The target is a YdhG-like domain-containing protein from Actinomycetota.

Target sequence: MDEVEKVLAARAPGIAALARRACTLALDVFPDAVVTADADNIGFGAGRGYRGLVFVVTPQRAHVTLGIARGVGLPDPAGLLEGAGKVHRHVKIRGEADLDRPELRALMVAAVSASQ

Starting nanobody sequence: EVQLLESGGGEVQPGGSLRLSCAASGFKIHLNAVSWYRQAPGKQREWVSTIDWNENIEYAESVKGRFTISRDNAKNTLYLQMSSLRAEDTAVYYCAKEKIDGEGDTFVPDSWGQGTLVTVKP

Modelled complex:
């Protein structure tokens, strides 16, 4: 928690609030997550520093990026996942309404289930 | 502060192998995309390989099948295993931390190591 707040303290208040909300949602969906952080990123996974990351929350200048593990293989009927190339899939959070979408929660639940 | 320290370079015969290491500090490699680049004498620095937090891996076409990127998250260290080395692989090899360029969804390097020289003898 203190590690997460250090990431957020370096950000504009609006972005920090969105990122905190995204972290809260990630822990609601994945309550057993081990949280790790560095200056830019907050990770949610099965173990410390291990390959079991499921979510990564990254505060940006104008939005929050929610990275989702193995996003290409998940059911995403609302088309929330973005990314170019072979490797990168994420959801961009621009406001609280994006975090309130049941389609986002469903996608995140699917990601946790696929990681188990 | 972000630091990247490459090691493992040296001289090798054609067809030989080397393993490069990059010790990272100031960030966690398991939360980031990290890459290898190289610069041959008289040429521009070119991308070699990237691994991201989701363990998706990409290689430049010129090194596919010969180079393997990996990482050890506990040691916060990035590796490049190079095999079947050729004269054209001679270069200074750099480790880099990547960032996403805002809305473009592409990686761009934002921190570099000092480089380690790999020389493949003629």
């Amino acid at each position: 928690m203190d590690e997460v707040e250090k990431v957020l303290a370096a950000r504009a208040p609006g972005i920090a609030a969105l990122a905190r909300r995204a972290c809260t949602l990630a822990l609601d969906v994945f309550p057993d997550a081990v949280v790790t952080a560095d200056a830019d990123n907050i990770g949610f996974g099965a173990g410390r520093g291990y390959r079991g990351l499921v979510f990564v929350v990254t505060p940006q200048r104008a939005h929050v990026t929610l990275g989702i593990a193995r996003g290409v293989g998940l059911p995403d009927p609302a088309g929330l996942l973005e990314g170019a190339g072979k490797v990168h899939r994420h959801v961009k959070i621009r406001g609280e309404a994006d975090l309130d979408r049941p389609e986002l929660r469903a996608l995140m639940v699917a990601a946790v289930s696929a990681s188990q | 502060e972000v630091q990247l320290l490459e090691s493992g370079g040296g001289e090798v015969q054609p067809g030989g192998s080397l393993r490069l290491s990059c010790a990272a500090s100031g960030f966690k490699i398991h939360l980031n995309a990290v890459s290898w680049y190289r610069q041959a004498p008289g040429k521009q620095r070119e991308w070699v390989s990237t691994i991201d937090w989701n363990e998706n891996i990409e290689y430049a076409e010129s090194v596919k099948g010969r180079f393997t990127i990996s990482r050890d998250n506990a040691k916060n260290t990035l590796y490049l295993q190079m095999s079947s080395l050729r004269a054209e692989d001679t270069a200074v090899y750099y480790c880099a931390k990547e960032k996403i360029d805002g809305e473009g969804d592409t990686f761009v390097p934002d921190s570099w190591g000092q480089g380690t020289l790999v020389t493949v003898k003629p």

Every structure and outcome here reflects how a structure prediction model sees the interface, and none is a laboratory measurement.

## Position 56

With arginine in place of the nanobody's Asn56, predicted binding is about the same. Asparagine rests against target Val87 and hydrogen-bonds to its backbone, whereas arginine gives this up and sits near the target's similarly charged Arg89. New contacts from binder Trp53 to target Val54 and His88 may compensate. The starting design remains the current lead.

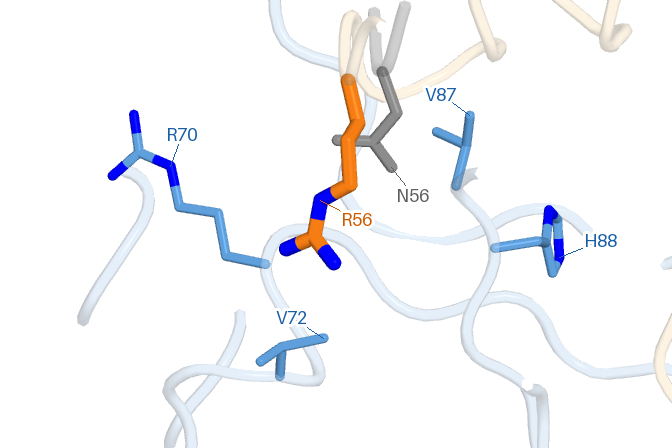
Arginine (orange) in place of Asn56 (gray), with target Arg70, Val87 and His88 in blue. The close-ups each come from a single predicted structure, whose polar contacts are dashed; only those that persist from model to model count as bonds in the text.

## Positions 32, 53 and 102

This mutant has lysine in place of Asn32, leucine in place of Trp53 and glutamine in place of Gly102. Predicted binding is far weaker, and the complex cannot be modelled reliably. In the current lead, Asn32 hydrogen-bonds to target Asp38 and Asn41, while Trp53 covers a hydrophobic patch of target Leu53, Val56, Gly67, Ile68 and Ala69. Gly102 only grazes the surface, so the other mutations are likelier causes.

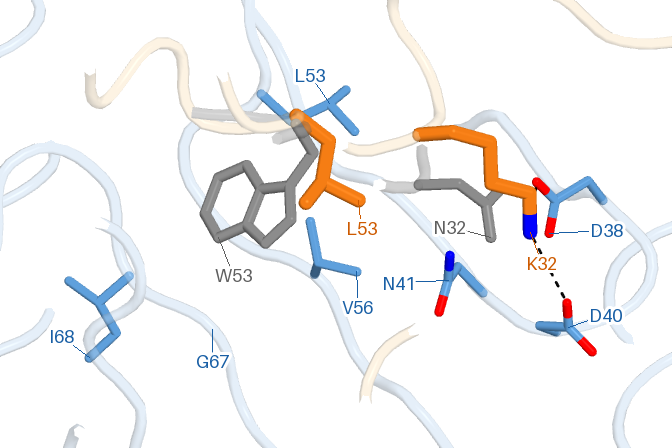
Leucine in place of Trp53 and lysine in place of Asn32, with target Asp38, Asn41 and Leu53.

## Position 28

Threonine in place of Lys28 is expected to give a much weaker binder. Lysine forms a salt bridge with target Glu3 and lies along target Ala37 and Asp38, secured by hydrogen bonds involving the backbone. Short, branched threonine may fit poorly along this strand, though there is no dependable pose to inspect.

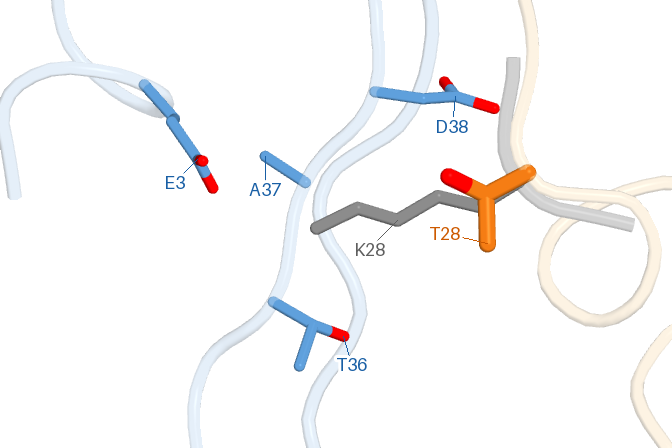
Threonine in place of Lys28, with target Glu3, Ala37 and Asp38.

## Position 54

Leucine in place of Asn54 has a negative predicted effect. Either residue touches target Ala69, but in the mutant, binder Trp53 loses its own contact with that alanine, and binder Glu55 loses its salt bridge to target Arg51. The bulkier side chain may disturb its neighbors.

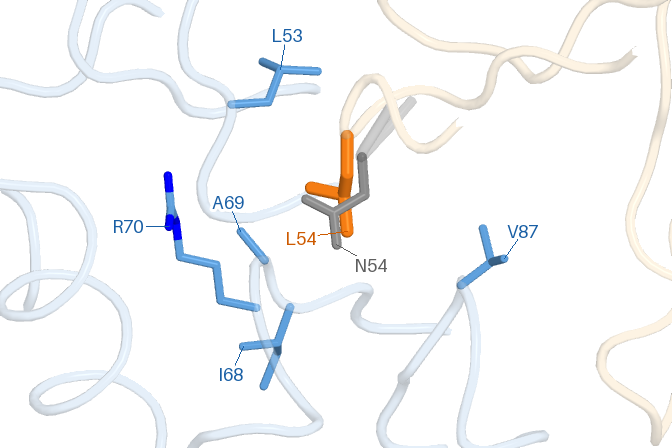
Leucine in place of Asn54, near target Ile68, Ala69 and Arg70.

## Position 31

Valine in place of Leu31 makes predicted binding far weaker, leaving no trustworthy pose. Leucine nestles among target Ala37, Asp38, Asn41 and Leu53, with its backbone hydrogen-bonded to that asparagine. Valine is also hydrophobic, but it is shorter and branches nearer the backbone, which suggests that reach and shape matter here.

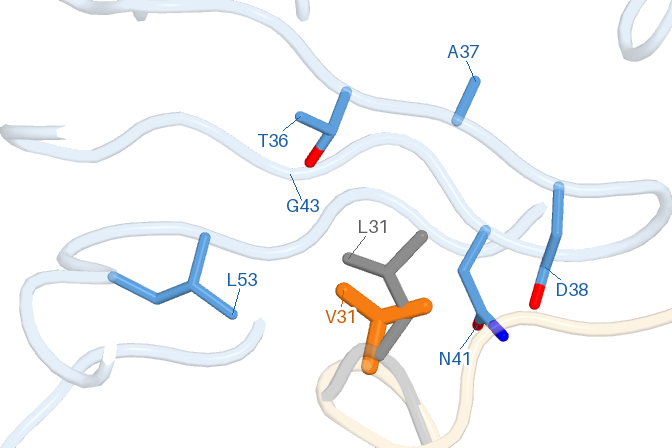
Valine in place of Leu31, overlaid on the current lead's pose, with target Ala37, Asp38 and Asn41.

## Position 105

With glycine in place of Asp105, the nanobody is expected to be a weaker binder. Aspartate hydrogen-bonds to target His90 and forms a salt bridge with target Lys92, while glycine merely brushes the histidine. Those interactions apparently outweigh any repulsion from nearby target Glu82.

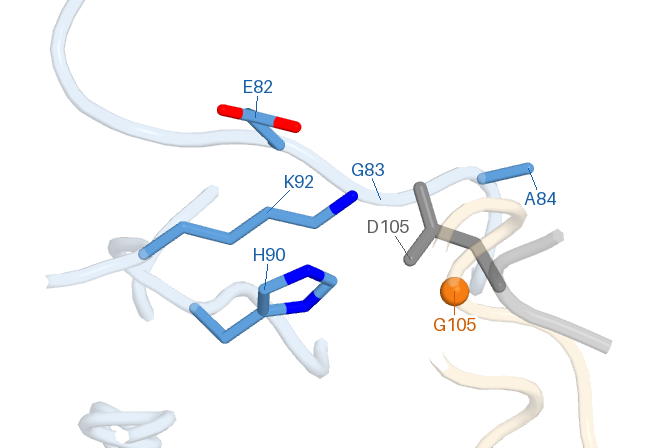
Glycine in place of Asp105, with target Glu82, His90 and Lys92.

## Position 58

Aspartate in place of Glu58 leaves predicted binding essentially unchanged, and the mutation is not kept. Glutamate leans on target Lys86 and hydrogen-bonds to its backbone. The shorter aspartate makes no lasting contact, so that bond seems dispensable.

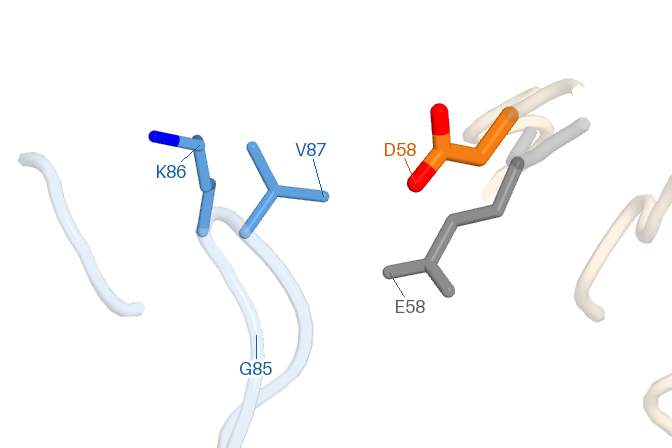
Aspartate in place of Glu58, near target Gly85, Lys86 and Val87.

## Positions 52, 53 and 55

Here the binder carries leucine in place of Asp52, methionine in place of Trp53 and isoleucine in place of Glu55. The predicted effect is strongly negative, with no reliable bound arrangement. The mutations remove the broad ring covering the target's hydrophobic patch, the charge pairing with target Arg51, and an aspartate that skims target Val87. Their separate costs are unknown.

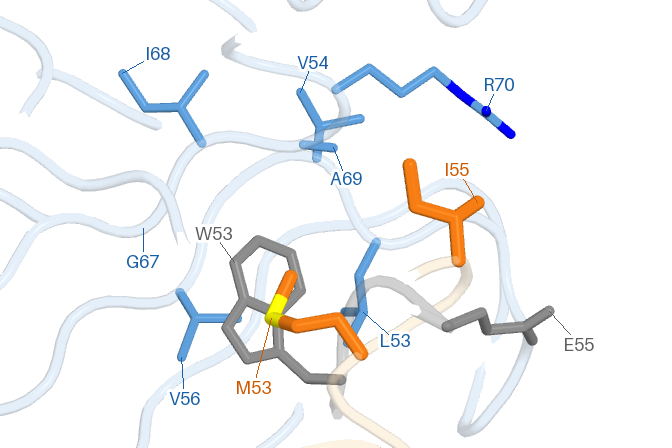
Methionine in place of Trp53 and isoleucine in place of Glu55, overlaid on the current lead's pose, with target Leu53, Val56 and Ala69.

## Position 31 again

Threonine in place of Leu31 gives much weaker predicted binding and an uncertain pose. Threonine is shaped like valine but adds a hydroxyl, and it probably also fails to fill leucine's space beside target Ala37 and Asp38.

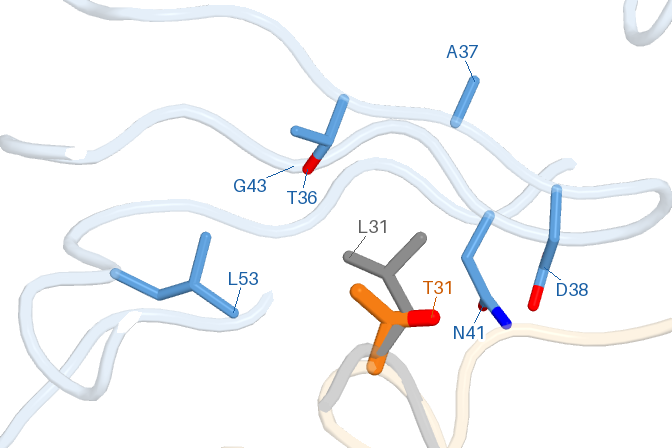
Threonine in place of Leu31, overlaid on the current lead's pose, with target Ala37, Asp38 and Leu53.

## Positions 28, 31 and 103

A mutant with asparagine in place of Lys28, valine in place of Leu31 and asparagine in place of Glu103 is expected to be a far weaker binder. No convincing complex emerges. Valine alone already has this effect, so little can be learned about the other mutations, although Glu103 has only glancing contact with target His63 and Lys92.

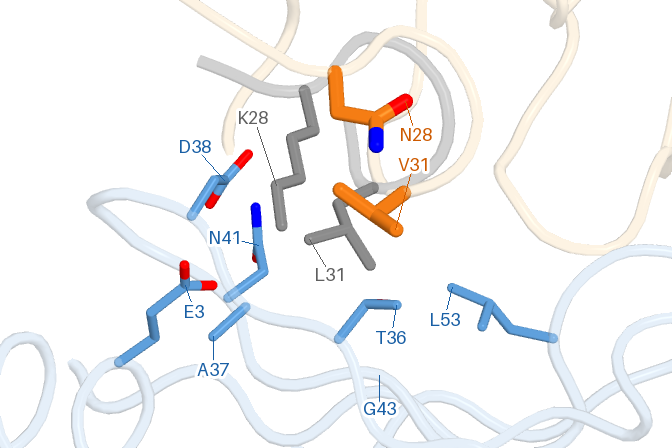
Valine in place of Leu31 and asparagine in place of Lys28, with target Glu3, Ala37 and Asp38.

## Positions 32, 57 and 107

Serine in place of Asn32 comes with leucine in place of Ile57 and asparagine in place of Phe107. Predicted binding is much weaker, and the nanobody's placement is unresolved. Serine may be too short to keep the hydrogen bonds to target Asp38 and Asn41, but the ring resting on target His88 also disappears. Ile57 has no stable target contact to lose.

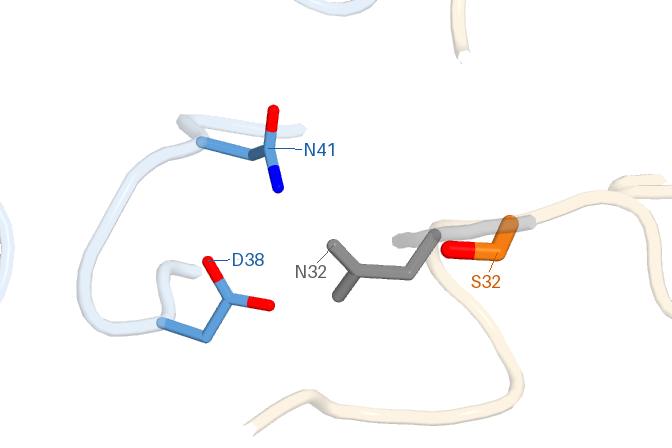
Serine in place of Asn32, with target Asp38 and Asn41.

## Position 28 again

Phenylalanine in place of Lys28 has a roughly neutral predicted effect. The salt bridge to target Glu3 goes, but packing along target Ala37 and Asp38 survives, as does the backbone hydrogen bond to the latter. Set beside the threonine mutant, this suggests that packing matters more than charge. The current lead keeps its lysine.

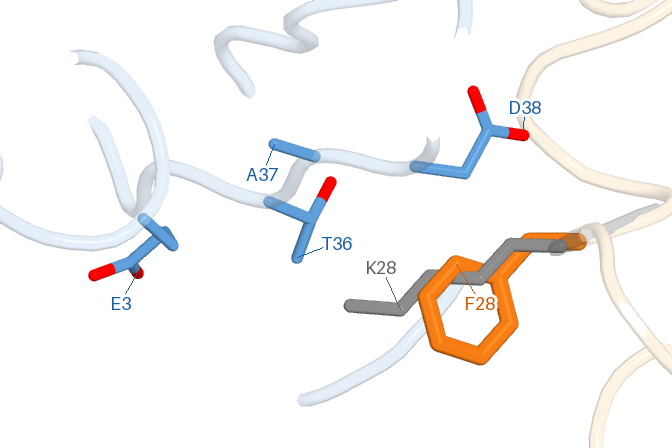
Phenylalanine in place of Lys28, with target Glu3, Ala37 and Asp38.

## Position 100

With leucine in place of Ile100, predicted binding is stronger, and this mutant becomes the current lead. Leucine retains the contact with target His88 and also reaches target Thr65, while the backbone of binder Asp101 gains a hydrogen bond to target Gln60. Moving the side chain's branch outward may let the CDR3 loop settle more snugly.

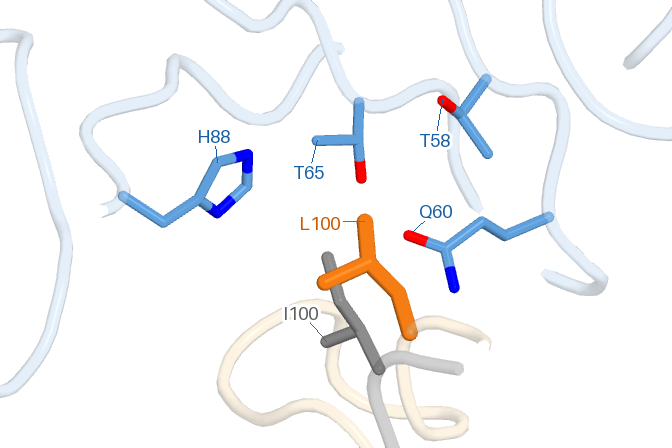
Leucine in place of Ile100, with target Gln60, Thr65 and His88.

## Position 31 alongside Leu100

Threonine in place of Leu31, now in the new lead, has a strongly negative predicted effect. It only skims target Asp38 and Leu53, and the backbone hydrogen bond to target Asn41 is gone. Binder Lys28 also loses hold of target Glu3 and Ala37, suggesting that Leu31 anchors this stretch of the CDR1 loop.

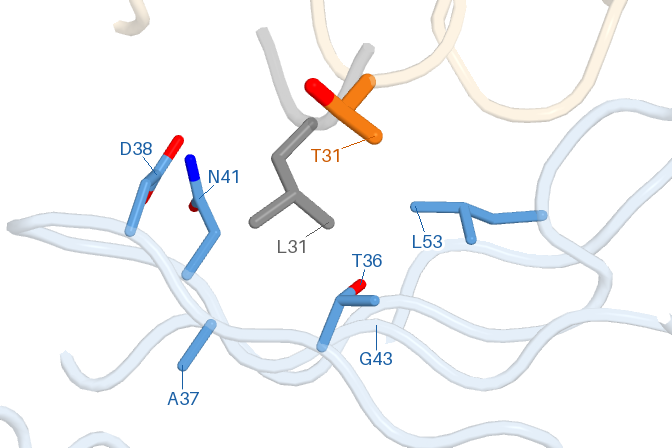
Threonine in place of Leu31, with target Ala37, Asp38, Asn41 and Leu53.

## Position 107

Tyrosine in place of Phe107 is expected to make a stronger binder, and it joins Leu100 in the current lead. Phenylalanine sits against target His88, whereas tyrosine lies on target Lys86 and Val87. A ring tipped with a hydroxyl may better suit this partly polar loop.

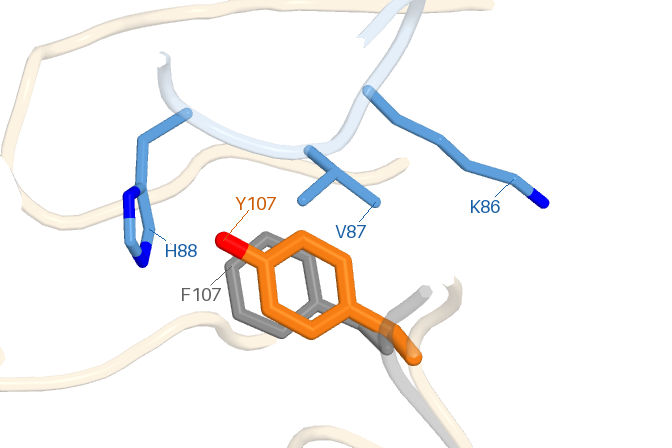
Tyrosine in place of Phe107, with target Lys86, Val87 and His88.

## Position 102

Tyrosine in place of Gly102 weakens predicted binding. Glycine scarcely meets target Gln60 and His63, while tyrosine gains packing against target Arg61, so the contacts do not explain the result. The loop may need glycine's flexibility.

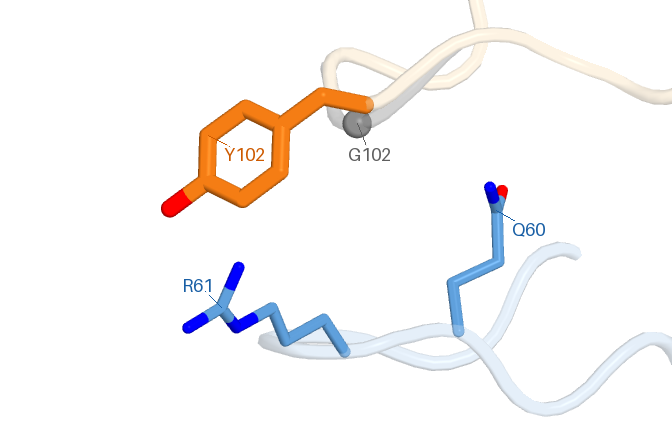
Tyrosine in place of Gly102, with target Gln60 and Arg61.

## Positions 30, 103 and 107

This mutant combines phenylalanine in place of His30, isoleucine in place of Glu103 and proline in place of Tyr107. Predicted binding is far weaker. Phe30 still touches target Tyr50 but lacks histidine's hydrogen bonds to target Thr36 and Gly49. Position 103 loses its backbone hydrogen bond to target Lys92, and proline abandons target Lys86 and Val87. Any of these losses could contribute.

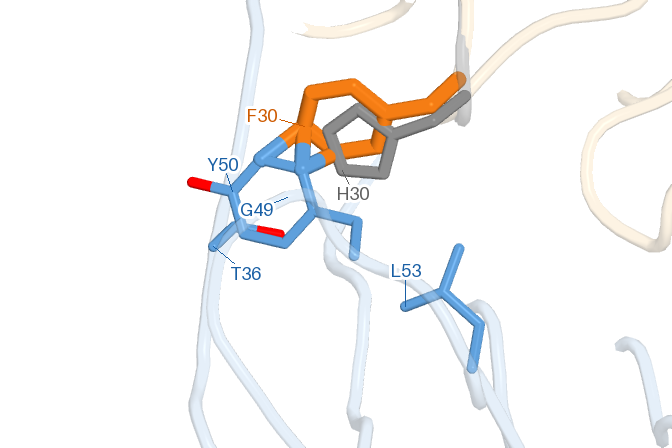
Phenylalanine in place of His30, with target Thr36, Gly49 and Tyr50.

## Positions 54, 58 and 103

Aspartate in place of Asn54, valine in place of Glu58 and aspartate in place of Glu103 together have a positive predicted effect, and all enter the current lead. Asp54 stays on target Ala69 but drops a hydrogen bond to target Arg70. Val58 keeps contact with target Lys86 but not Gly85, and Asp103 preserves the backbone bond to target Lys92.

The gains appear elsewhere: binder Asp52 now touches and hydrogen-bonds to target His88, and binder Trp53 reaches target Val54. The CDR2 loop may be better seated, though no single mutation can take the credit.

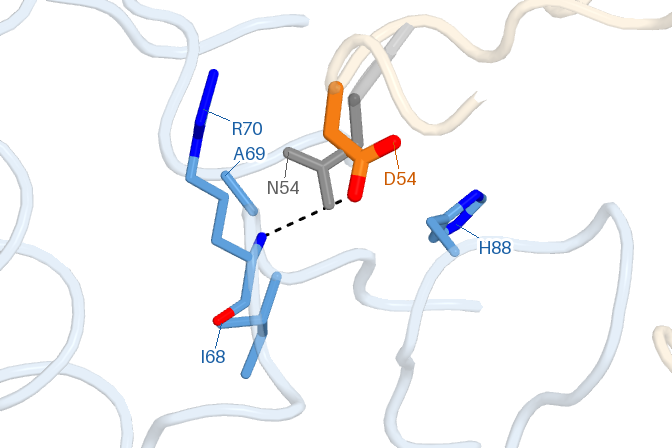
Aspartate in place of Asn54, with target Ala69, Arg70 and His88.

## What this target wants

The best design carries Asp54, Val58, Leu100, Asp103 and Tyr107. Its interface is confidently modelled, and it is expected to be a far stronger binder than the starting nanobody.

Final sequence: EVQLLESGGGEVQPGGSLRLSCAASGFKIHLNAVSWYRQAPGKQREWVSTIDWDENIVYAESVKGRFTISRDNAKNTLYLQMSSLRAEDTAVYYCAKEKLDGDGDTYVPDSWGQGTLVTVKP

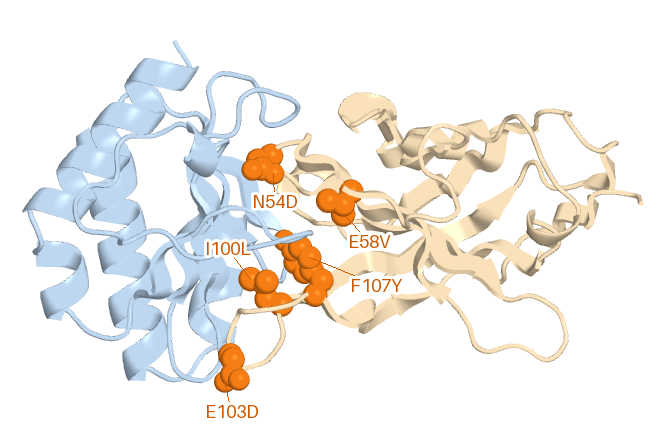
The final complex, with the target pale blue, the binder pale orange and the mutated side chains as orange spheres.

In the binder's CDR1, the predictions favor leucine at 31 and a long or large side chain at 28, such as lysine or phenylalanine, lying along target Ala37 and Asp38. Short residues that branch near the backbone are best avoided at both positions. Hydrogen-bonding His30 and Asn32 look worth keeping, as does CDR2's Trp53 on the hydrophobic patch, although these are changed only in combinations.

In CDR3, the predictions favor leucine at 100 against target Thr65, glycine over tyrosine at 102, aspartate at 105 paired with target Lys92, and tyrosine at 107 on the target's Lys86 to His88 loop. Binder Asp54, Val58 and Asp103 are supported only as a set. Extra bulk is no shortcut, as leucine at 54 and tyrosine at 102 show: the predicted gains come from modest changes that leave the main anchors in place.